# Reading a nanobody interface: a self-test on a DUF3617 domain protein

The target is a DUF3617 domain-containing protein from Sphingomonadales; the sequence shown may be one domain of it. The binder is a nanobody (VHH) of 120 residues. Both chains are numbered sequentially from their first residue.

Target sequence: MRSLLLRAALGLGIGLAATAAASPETARDLSALSALDSGRWQIRDLDSGASQTLCVGDRRVLMQIRHGAAQCEWTVIRNEARQSTITYSCPNGSGRTAMRLETPRLAQIDSQGVLNGIPYGMRAEARRTGACR

Starting design: QVQLQESGGGLVQAGGSLRLSCAASGSVSNIDFMGWYRQAPGKEREFVAGILIGFFGFYADSVKGRFTISRDNDTVYLQMNSLKPEDTAVYYCAAFRFLTSLTTPHLAYWGQGTQVTVSS

Everything below is computed, not measured: the structures are modelled, and each outcome is a prediction based on how favorably a model rates the interface. Whether any of these designs really binds is unknown.

The site on the target is built mostly from strands, with a few loop residues at its edge. It is rich in glycine, and offers the flat faces of Pro119 and Tyr120, the polar side chain of Gln112 and the charged Arg96. The starting nanobody meets it with many aromatic side chains. From CDR1, Phe33 lies against the target's Val114 and Pro119. From the framework, Phe47 touches Val114, while the side chain of Tyr37 hydrogen-bonds to the backbone of Gly117. In CDR2, Leu52 and Phe55 rest on Gln112, Phe56 reaches Thr87 and Arg96, and Phe58 covers Gly95, Gln112 and Gly113. In CDR3, Phe96 sits on Pro119, Phe98 spans Pro119, Tyr120 and Gly121, Leu102 meets Asp45, Ala50 and Met122, and His106 meets Ile118. Asp61 and Lys64 hydrogen-bond to Ser89, and Ser101 to Asp45.

Each question compares a variant with the template, meaning the best design so far. A variant replaces the template only when it is predicted to be better.

## Variant 1: Phe96Val

Problem: Residue 96 of the binder lies in CDR3. Is the Phe96Val variant predicted to be the better binder here?

Solution: No, it is predicted to be far worse, and the template keeps Phe96. In the template, Phe96 rests against the target's Pro119. For Val96 the model settles on no reliable placement, so its new contacts can't be read. A likely reason is that valine is smaller and lacks the flat aromatic ring that suits a proline surface.

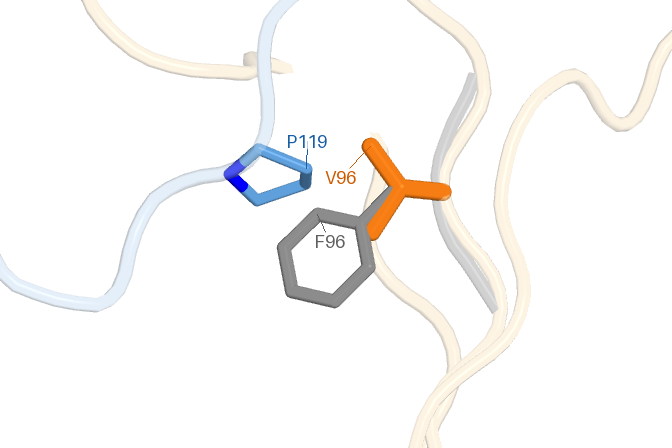
Close-up of Phe96Val laid onto the earlier design's pose, with the old side chain in gray, the new one in orange and the target's Pro119 in blue. Throughout, dashed lines are the polar contacts of just the one model drawn; the text follows the consensus of the predictions, so the two can differ.

## Variant 2: Phe56Glu

Problem: Residue 56 is in CDR2. Is the Phe56Glu variant an improvement over the template for binding the target?

Solution: No, it is predicted to be on par, so Phe56 stays. The template's Phe56 lies on the target's Thr87 and Arg96. In the variant the whole pose shifts, and residue 56 keeps only a hydrogen bond from its own backbone to Gln112. The glutamate side chain shows no pairing with Arg96, despite the opposite charges. Elsewhere, the binder's Phe55 gains Arg123 and Leu102 gains Gly121, while Phe33 loses Val114, Leu52 loses Gln112 and Asp61 loses Ser89. These gains and losses may roughly cancel.

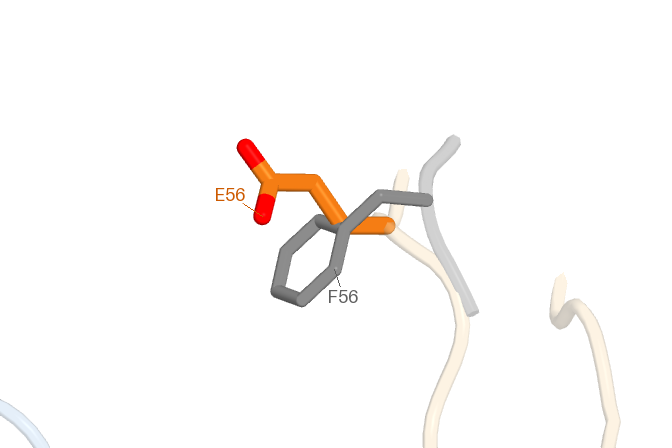
Close-up of Phe56Glu, with the old binder laid onto the new pose; no target residue is close enough to be drawn.

## Variant 3: Phe96Asp

Problem: This substitution returns to CDR3 position 96. Relative to the template, is the Phe96Asp variant a tighter or a looser binder of the target?

Solution: Looser, by a large predicted margin; Phe96 stays. The template's ring covers the target's Pro119, whereas Asp96 has no placement the model is sure of. Aspartate is small and charged, and Pro119 offers nothing to balance that charge, which probably explains the drop.

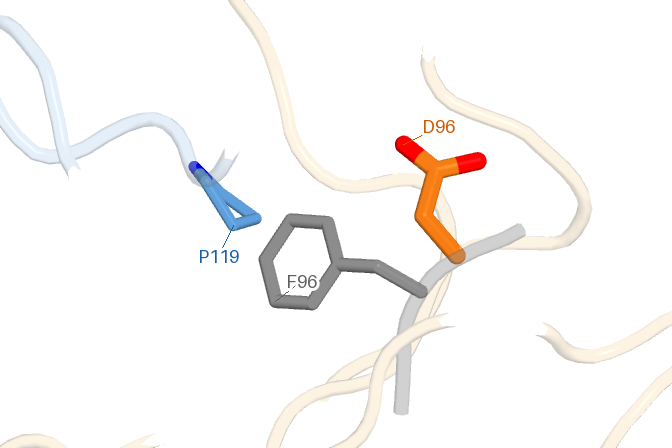
Close-up of Phe96Asp, with the target's Pro119.

## Variant 4: His106Ile

Problem: Residue 106 is near the end of CDR3. Would you expect His106Ile to loosen this binder's hold on the target?

Solution: No, the predicted hold is about unchanged, and the template keeps His106. The histidine touches the target's Ile118; the isoleucine makes only a faint contact with Pro119. The binder's Leu102 also loses its contacts with Asp45 and Ala50. That such losses cost so little suggests that this edge of the interface contributes modestly to the prediction.

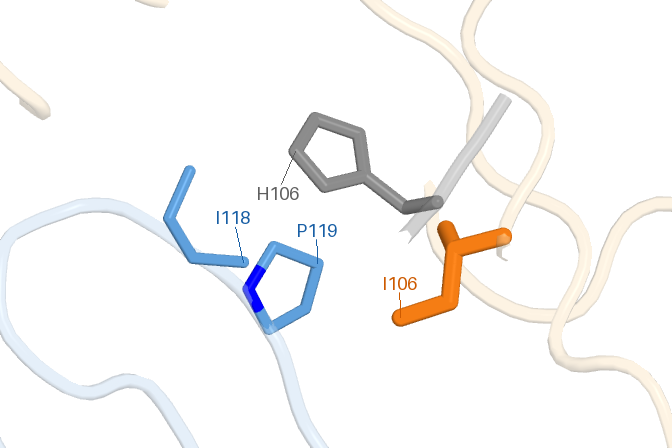
Close-up of His106Ile, with the target's Ile118 and Pro119.

## Variant 5: Phe58Trp

Problem: Residue 58 is in CDR2. Is the Phe58Trp variant predicted to be the better binder here?

Solution: No, it is predicted to be worse, and Phe58 remains. In the template, Phe58 lies across the target's Gly95, Gln112 and Gly113. The model can't place Trp58 with confidence. Tryptophan is aromatic too, but bulkier, so the space here may simply be too small for it.

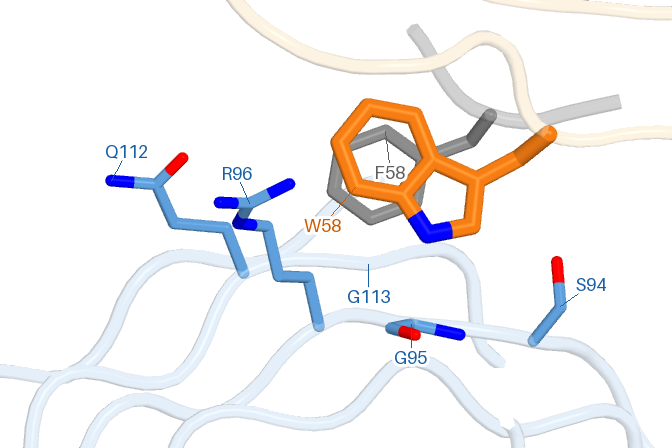
Close-up of Phe58Trp, with the target's Ser94, Gly95, Arg96, Gln112 and Gly113.

## Variant 6: Phe58Tyr/Phe98Leu

Problem: One substitution is in CDR2, the other in CDR3. Is the Phe58Tyr/Phe98Leu variant an improvement over the template for binding the target?

Solution: No, it's a predicted step backward, and both phenylalanines stay. Phe58 covers Gly95, Gln112 and Gly113 of the target, and Phe98 covers Pro119, Tyr120 and Gly121. Neither replacement has a dependable position in the model. Tyrosine adds a polar hydroxyl and leucine removes a ring; either could be to blame, and since the two arrive together, the loss can't be assigned to one of them.

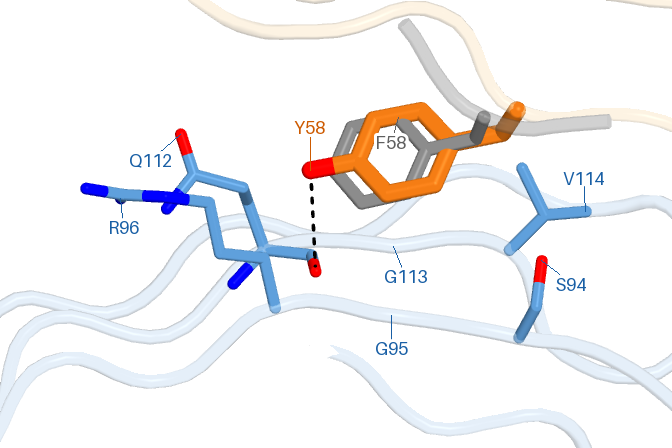
Close-up of Phe58Tyr, with the target's Ser94, Gly95, Arg96, Gln112, Gly113 and Val114.

## Variant 7: Thr100Lys

Problem: Residue 100 is in CDR3. Relative to the template, is the Thr100Lys variant a tighter or a looser binder of the target?

Solution: Tighter, by prediction, so Lys100 is carried forward into a new template. Thr100 has no lasting contact with the target. Lys100 comes just within reach of Asp47, a loop residue, while the binder's Leu102 lets go of Asp45. The attraction between a positive lysine and a negative aspartate is a plausible source of the gain, although the modelled contact is slight.

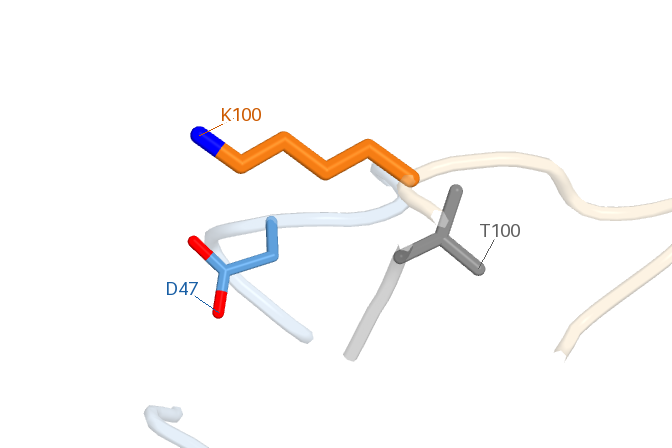
Close-up of Thr100Lys, with the target's Asp47.

## Variant 8: Leu52Gln/Phe58Gln

Problem: Both substitutions are in CDR2. Would you expect Leu52Gln/Phe58Gln to loosen this binder's hold on the target?

Solution: Yes, it loosens it greatly in the prediction, and the template keeps Leu52 and Phe58. Gln52 still lies on the target's Gln112 and adds a hydrogen bond to it. Gln58, however, touches only Gly113, where Phe58 covers Gly95, Gln112, Gly113 and Val114. The shrunken apolar contact at 58 probably outweighs the new hydrogen bond, but the pair is tested only together.

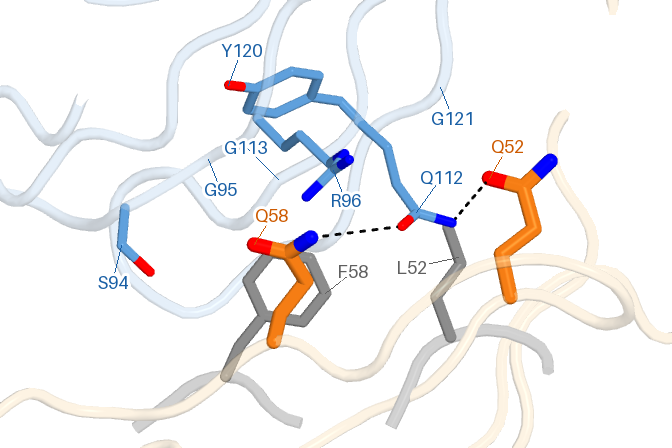
Close-up of Phe58Gln and Leu52Gln, with the target's Ser94, Gly95, Arg96, Gln112, Gly113, Tyr120 and Gly121.

## Variant 9: Leu52Phe

Problem: This is a single substitution at CDR2 position 52. Is the Leu52Phe variant predicted to be the better binder here?

Solution: Yes, it is predicted to be better, and Phe52 joins Lys100 in the template. Leu52 touches only the target's Gln112. Phe52 reaches Gln112, Gly113 and Tyr120, and the neighboring Phe58 of the binder picks up Ser94. The likely reason is size and aromaticity: a larger, flat, apolar side chain covers more of this surface.

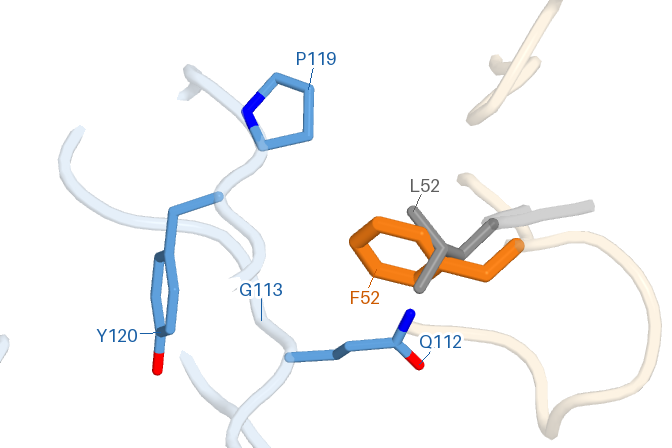
Close-up of Leu52Phe, with the target's Gln112, Gly113, Pro119 and Tyr120.

## Variant 10: Gly54Asn/Phe96Tyr

Problem: One substitution is in CDR2, the other in CDR3. Is the Gly54Asn/Phe96Tyr variant an improvement over the template for binding the target?

Solution: Yes, a predicted improvement, and both Asn54 and Tyr96 are carried forward. Gly54 makes no steady contact, whereas Asn54 hydrogen-bonds to the target's Gln112, a sensible match of two polar side chains. Tyr96 stays on Pro119, as Phe96 does, and keeps an aromatic ring there. The new hydrogen bond may explain the gain, but nothing here separates the two substitutions.

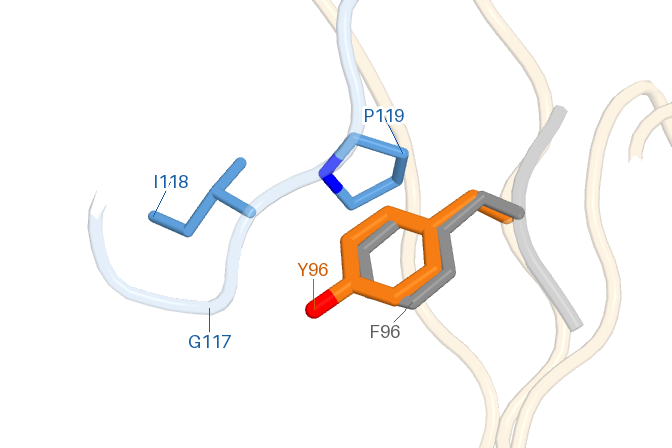
Close-up of Phe96Tyr, with the target's Gly117, Ile118 and Pro119.

## Variant 11: Phe56Tyr

Problem: This substitution is at CDR2 position 56. Relative to the template, is the Phe56Tyr variant a tighter or a looser binder of the target?

Solution: Neither; the predicted affinity about matches the template's, and Phe56 stays. Phe56 now lies on the target's Arg96 and Gln112. Tyr56 keeps both contacts and adds a hydrogen bond to Arg96. The extra bond brings no clear benefit, perhaps because both polar groups must give up water to form it.

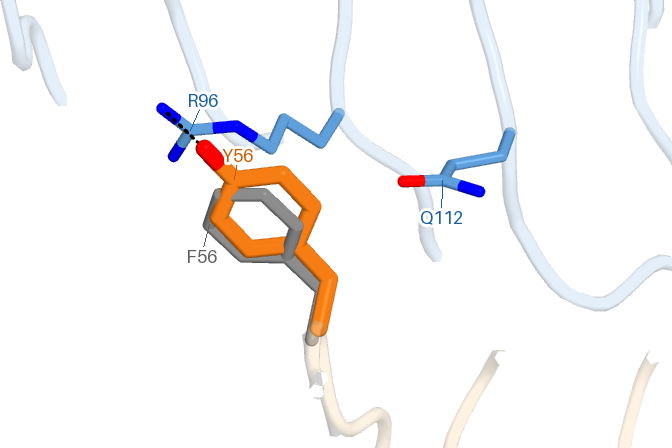
Close-up of Phe56Tyr, with the target's Arg96 and Gln112.

## Variant 12: Tyr96Arg

Problem: Position 96 in CDR3 now carries tyrosine. Would you expect Tyr96Arg to loosen this binder's hold on the target?

Solution: Yes, it loosens it by a large predicted margin, and Tyr96 stays. Arg96 of the binder still lies on the target's Pro119, and its side chain even hydrogen-bonds to that residue's backbone. Meanwhile the binder's Phe98 loses its own contact with Pro119. Contact alone is evidently not enough in the model; the missing aromatic ring and the added charge are the probable causes.

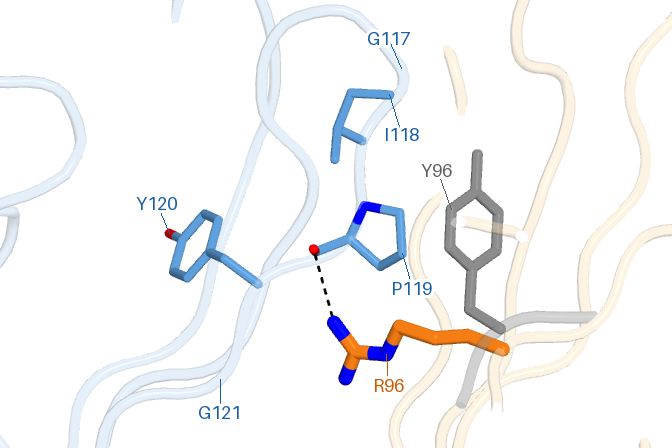
Close-up of Tyr96Arg, with the target's Gly117, Ile118, Pro119, Tyr120 and Gly121.

## Variant 13: Phe52Tyr

Problem: This substitution is at CDR2 position 52. Is the Phe52Tyr variant predicted to be the better binder here?

Solution: No, it is predicted to be worse, and Phe52 stays. Phe52 covers the target's Gln112, Gly113, Pro119 and Tyr120. Tyr52 keeps all but Pro119, and its side chain hydrogen-bonds to the backbone of Gly113 and Tyr120; the binder's Phe98 also gains Gly121. On contacts alone this looks favorable, so they don't explain the result. One possibility is the cost of burying a polar hydroxyl.

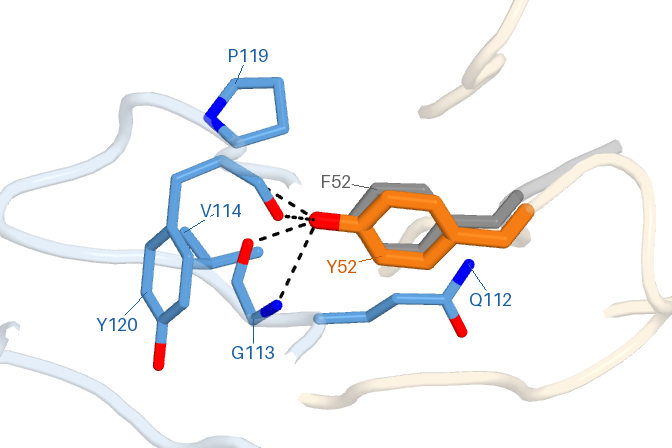
Close-up of Phe52Tyr, with the target's Gln112, Gly113, Val114, Pro119 and Tyr120.

## Variant 14: Phe52Leu

Problem: This substitution puts leucine back at position 52. Is the Phe52Leu variant an improvement over the template for binding the target?

Solution: No, it's a large predicted step backward, and Phe52 stays. Leu52 touches only Gln112, giving up the target's Gly113, Pro119 and Tyr120. The binder's Phe47 also loses Gly117, and Asn54 loses its hydrogen bond to Gln112. The smaller side chain, without a ring, probably leaves too much of the surface uncovered.

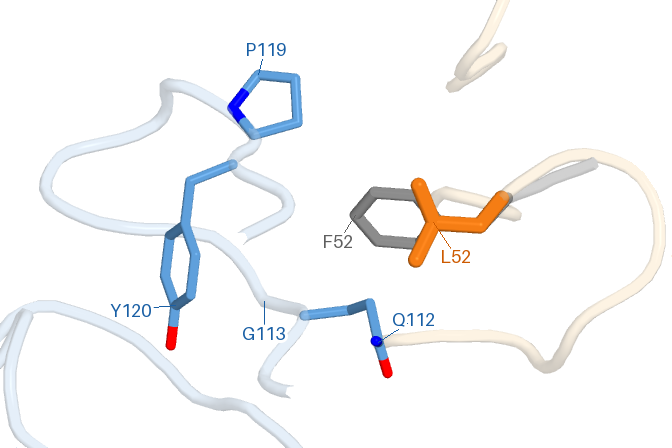
Close-up of Phe52Leu, with the target's Gln112, Gly113, Pro119 and Tyr120.

## Variant 15: Phe56Leu

Problem: This substitution is again at CDR2 position 56. Relative to the template, is the Phe56Leu variant a tighter or a looser binder of the target?

Solution: Tighter, by prediction, and Leu56 enters the template. Leu56 touches the same target residues as Phe56, Arg96 and Gln112. Elsewhere the binder's Phe98 gains Gly121, while Lys64 loses its hydrogen bond to Ser89. These changes don't clearly account for the gain; they show only that an aromatic ring isn't required at this position.

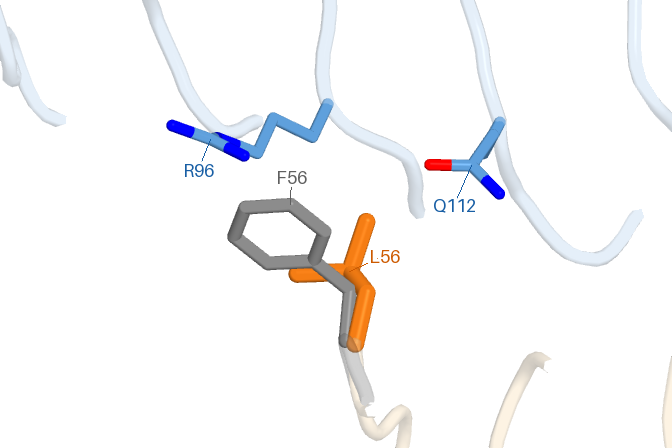
Close-up of Phe56Leu, with the target's Arg96 and Gln112.

## Variant 16: Tyr96Phe/Leu102Ala

Problem: Both substitutions are in CDR3. Would you expect Tyr96Phe/Leu102Ala to loosen this binder's hold on the target?

Solution: No, the predicted hold is about unchanged, and the template keeps Tyr96 and Leu102. Phe96 lies on the target's Ile118 as well as Pro119, where Tyr96 has Pro119 alone. Ala102 only grazes Ser48 and Ala50, which Leu102 covers more fully. A small gain at 96 may offset a small loss at 102, but the pair can't be split.

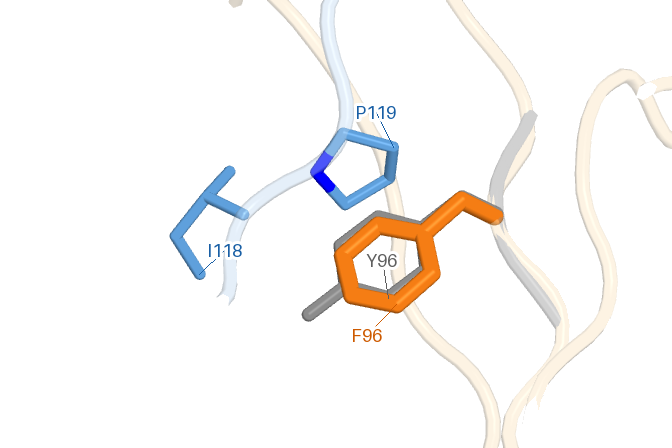
Close-up of Tyr96Phe, with the old binder laid onto the new pose and the target's Ile118 and Pro119.

## The final design

The best design is the template left after the last question. It carries Leu52Phe, Gly54Asn, Phe56Leu, Phe96Tyr and Thr100Lys, and is predicted to be far better than the start, with a confidently modelled interface.

Final design: QVQLQESGGGLVQAGGSLRLSCAASGSVSNIDFMGWYRQAPGKEREFVAGIFINFLGFYADSVKGRFTISRDNDTVYLQMNSLKPEDTAVYYCAAYRFLKSLTTPHLAYWGQGTQVTVSS

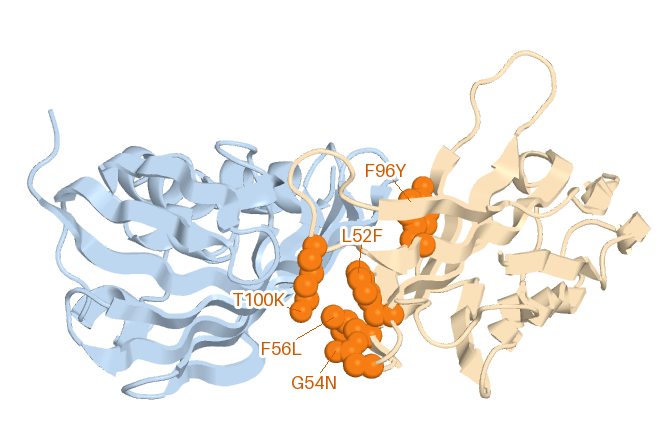
The whole final complex, with the target in pale blue, the binder in pale orange and the side chains that differ from the start as orange spheres.

## What this target wants from a binder

The predictions favor a broad, largely apolar surface with aromatic rings at a few key positions. Position 52 is the clearest case: phenylalanine outranks both leucine and tyrosine, so size, a ring and the absence of a hydroxyl all seem to matter. Position 96 favors an aromatic residue against Pro119. Valine, aspartate and arginine are all far worse there, while phenylalanine and tyrosine both appear in good designs, though they are compared only alongside other changes.

Position 58 favors phenylalanine. Tryptophan is worse, and tyrosine and glutamine appear only in losing pairs, so the case against those two is weaker. Phe98 spans Pro119, Tyr120 and Gly121 and seems worth keeping, but its one replacement is also tested in a pair.

Position 56 is more forgiving: glutamate and tyrosine roughly match phenylalanine, and leucine does better. Positions 102 and 106, toward the edge, also look tolerant, with the doubt that 102 is tested only in a pair.

Polar and charged side chains are favored where they have a suitable partner: lysine at 100 near Asp47 and, less certainly, asparagine at 54 beside Gln112. What the predictions advise against is trading aromatic cover at 52 or 96 for a hydrogen bond. Tyr52 and Arg96 on the binder both gain such bonds, and both variants are predicted to be worse.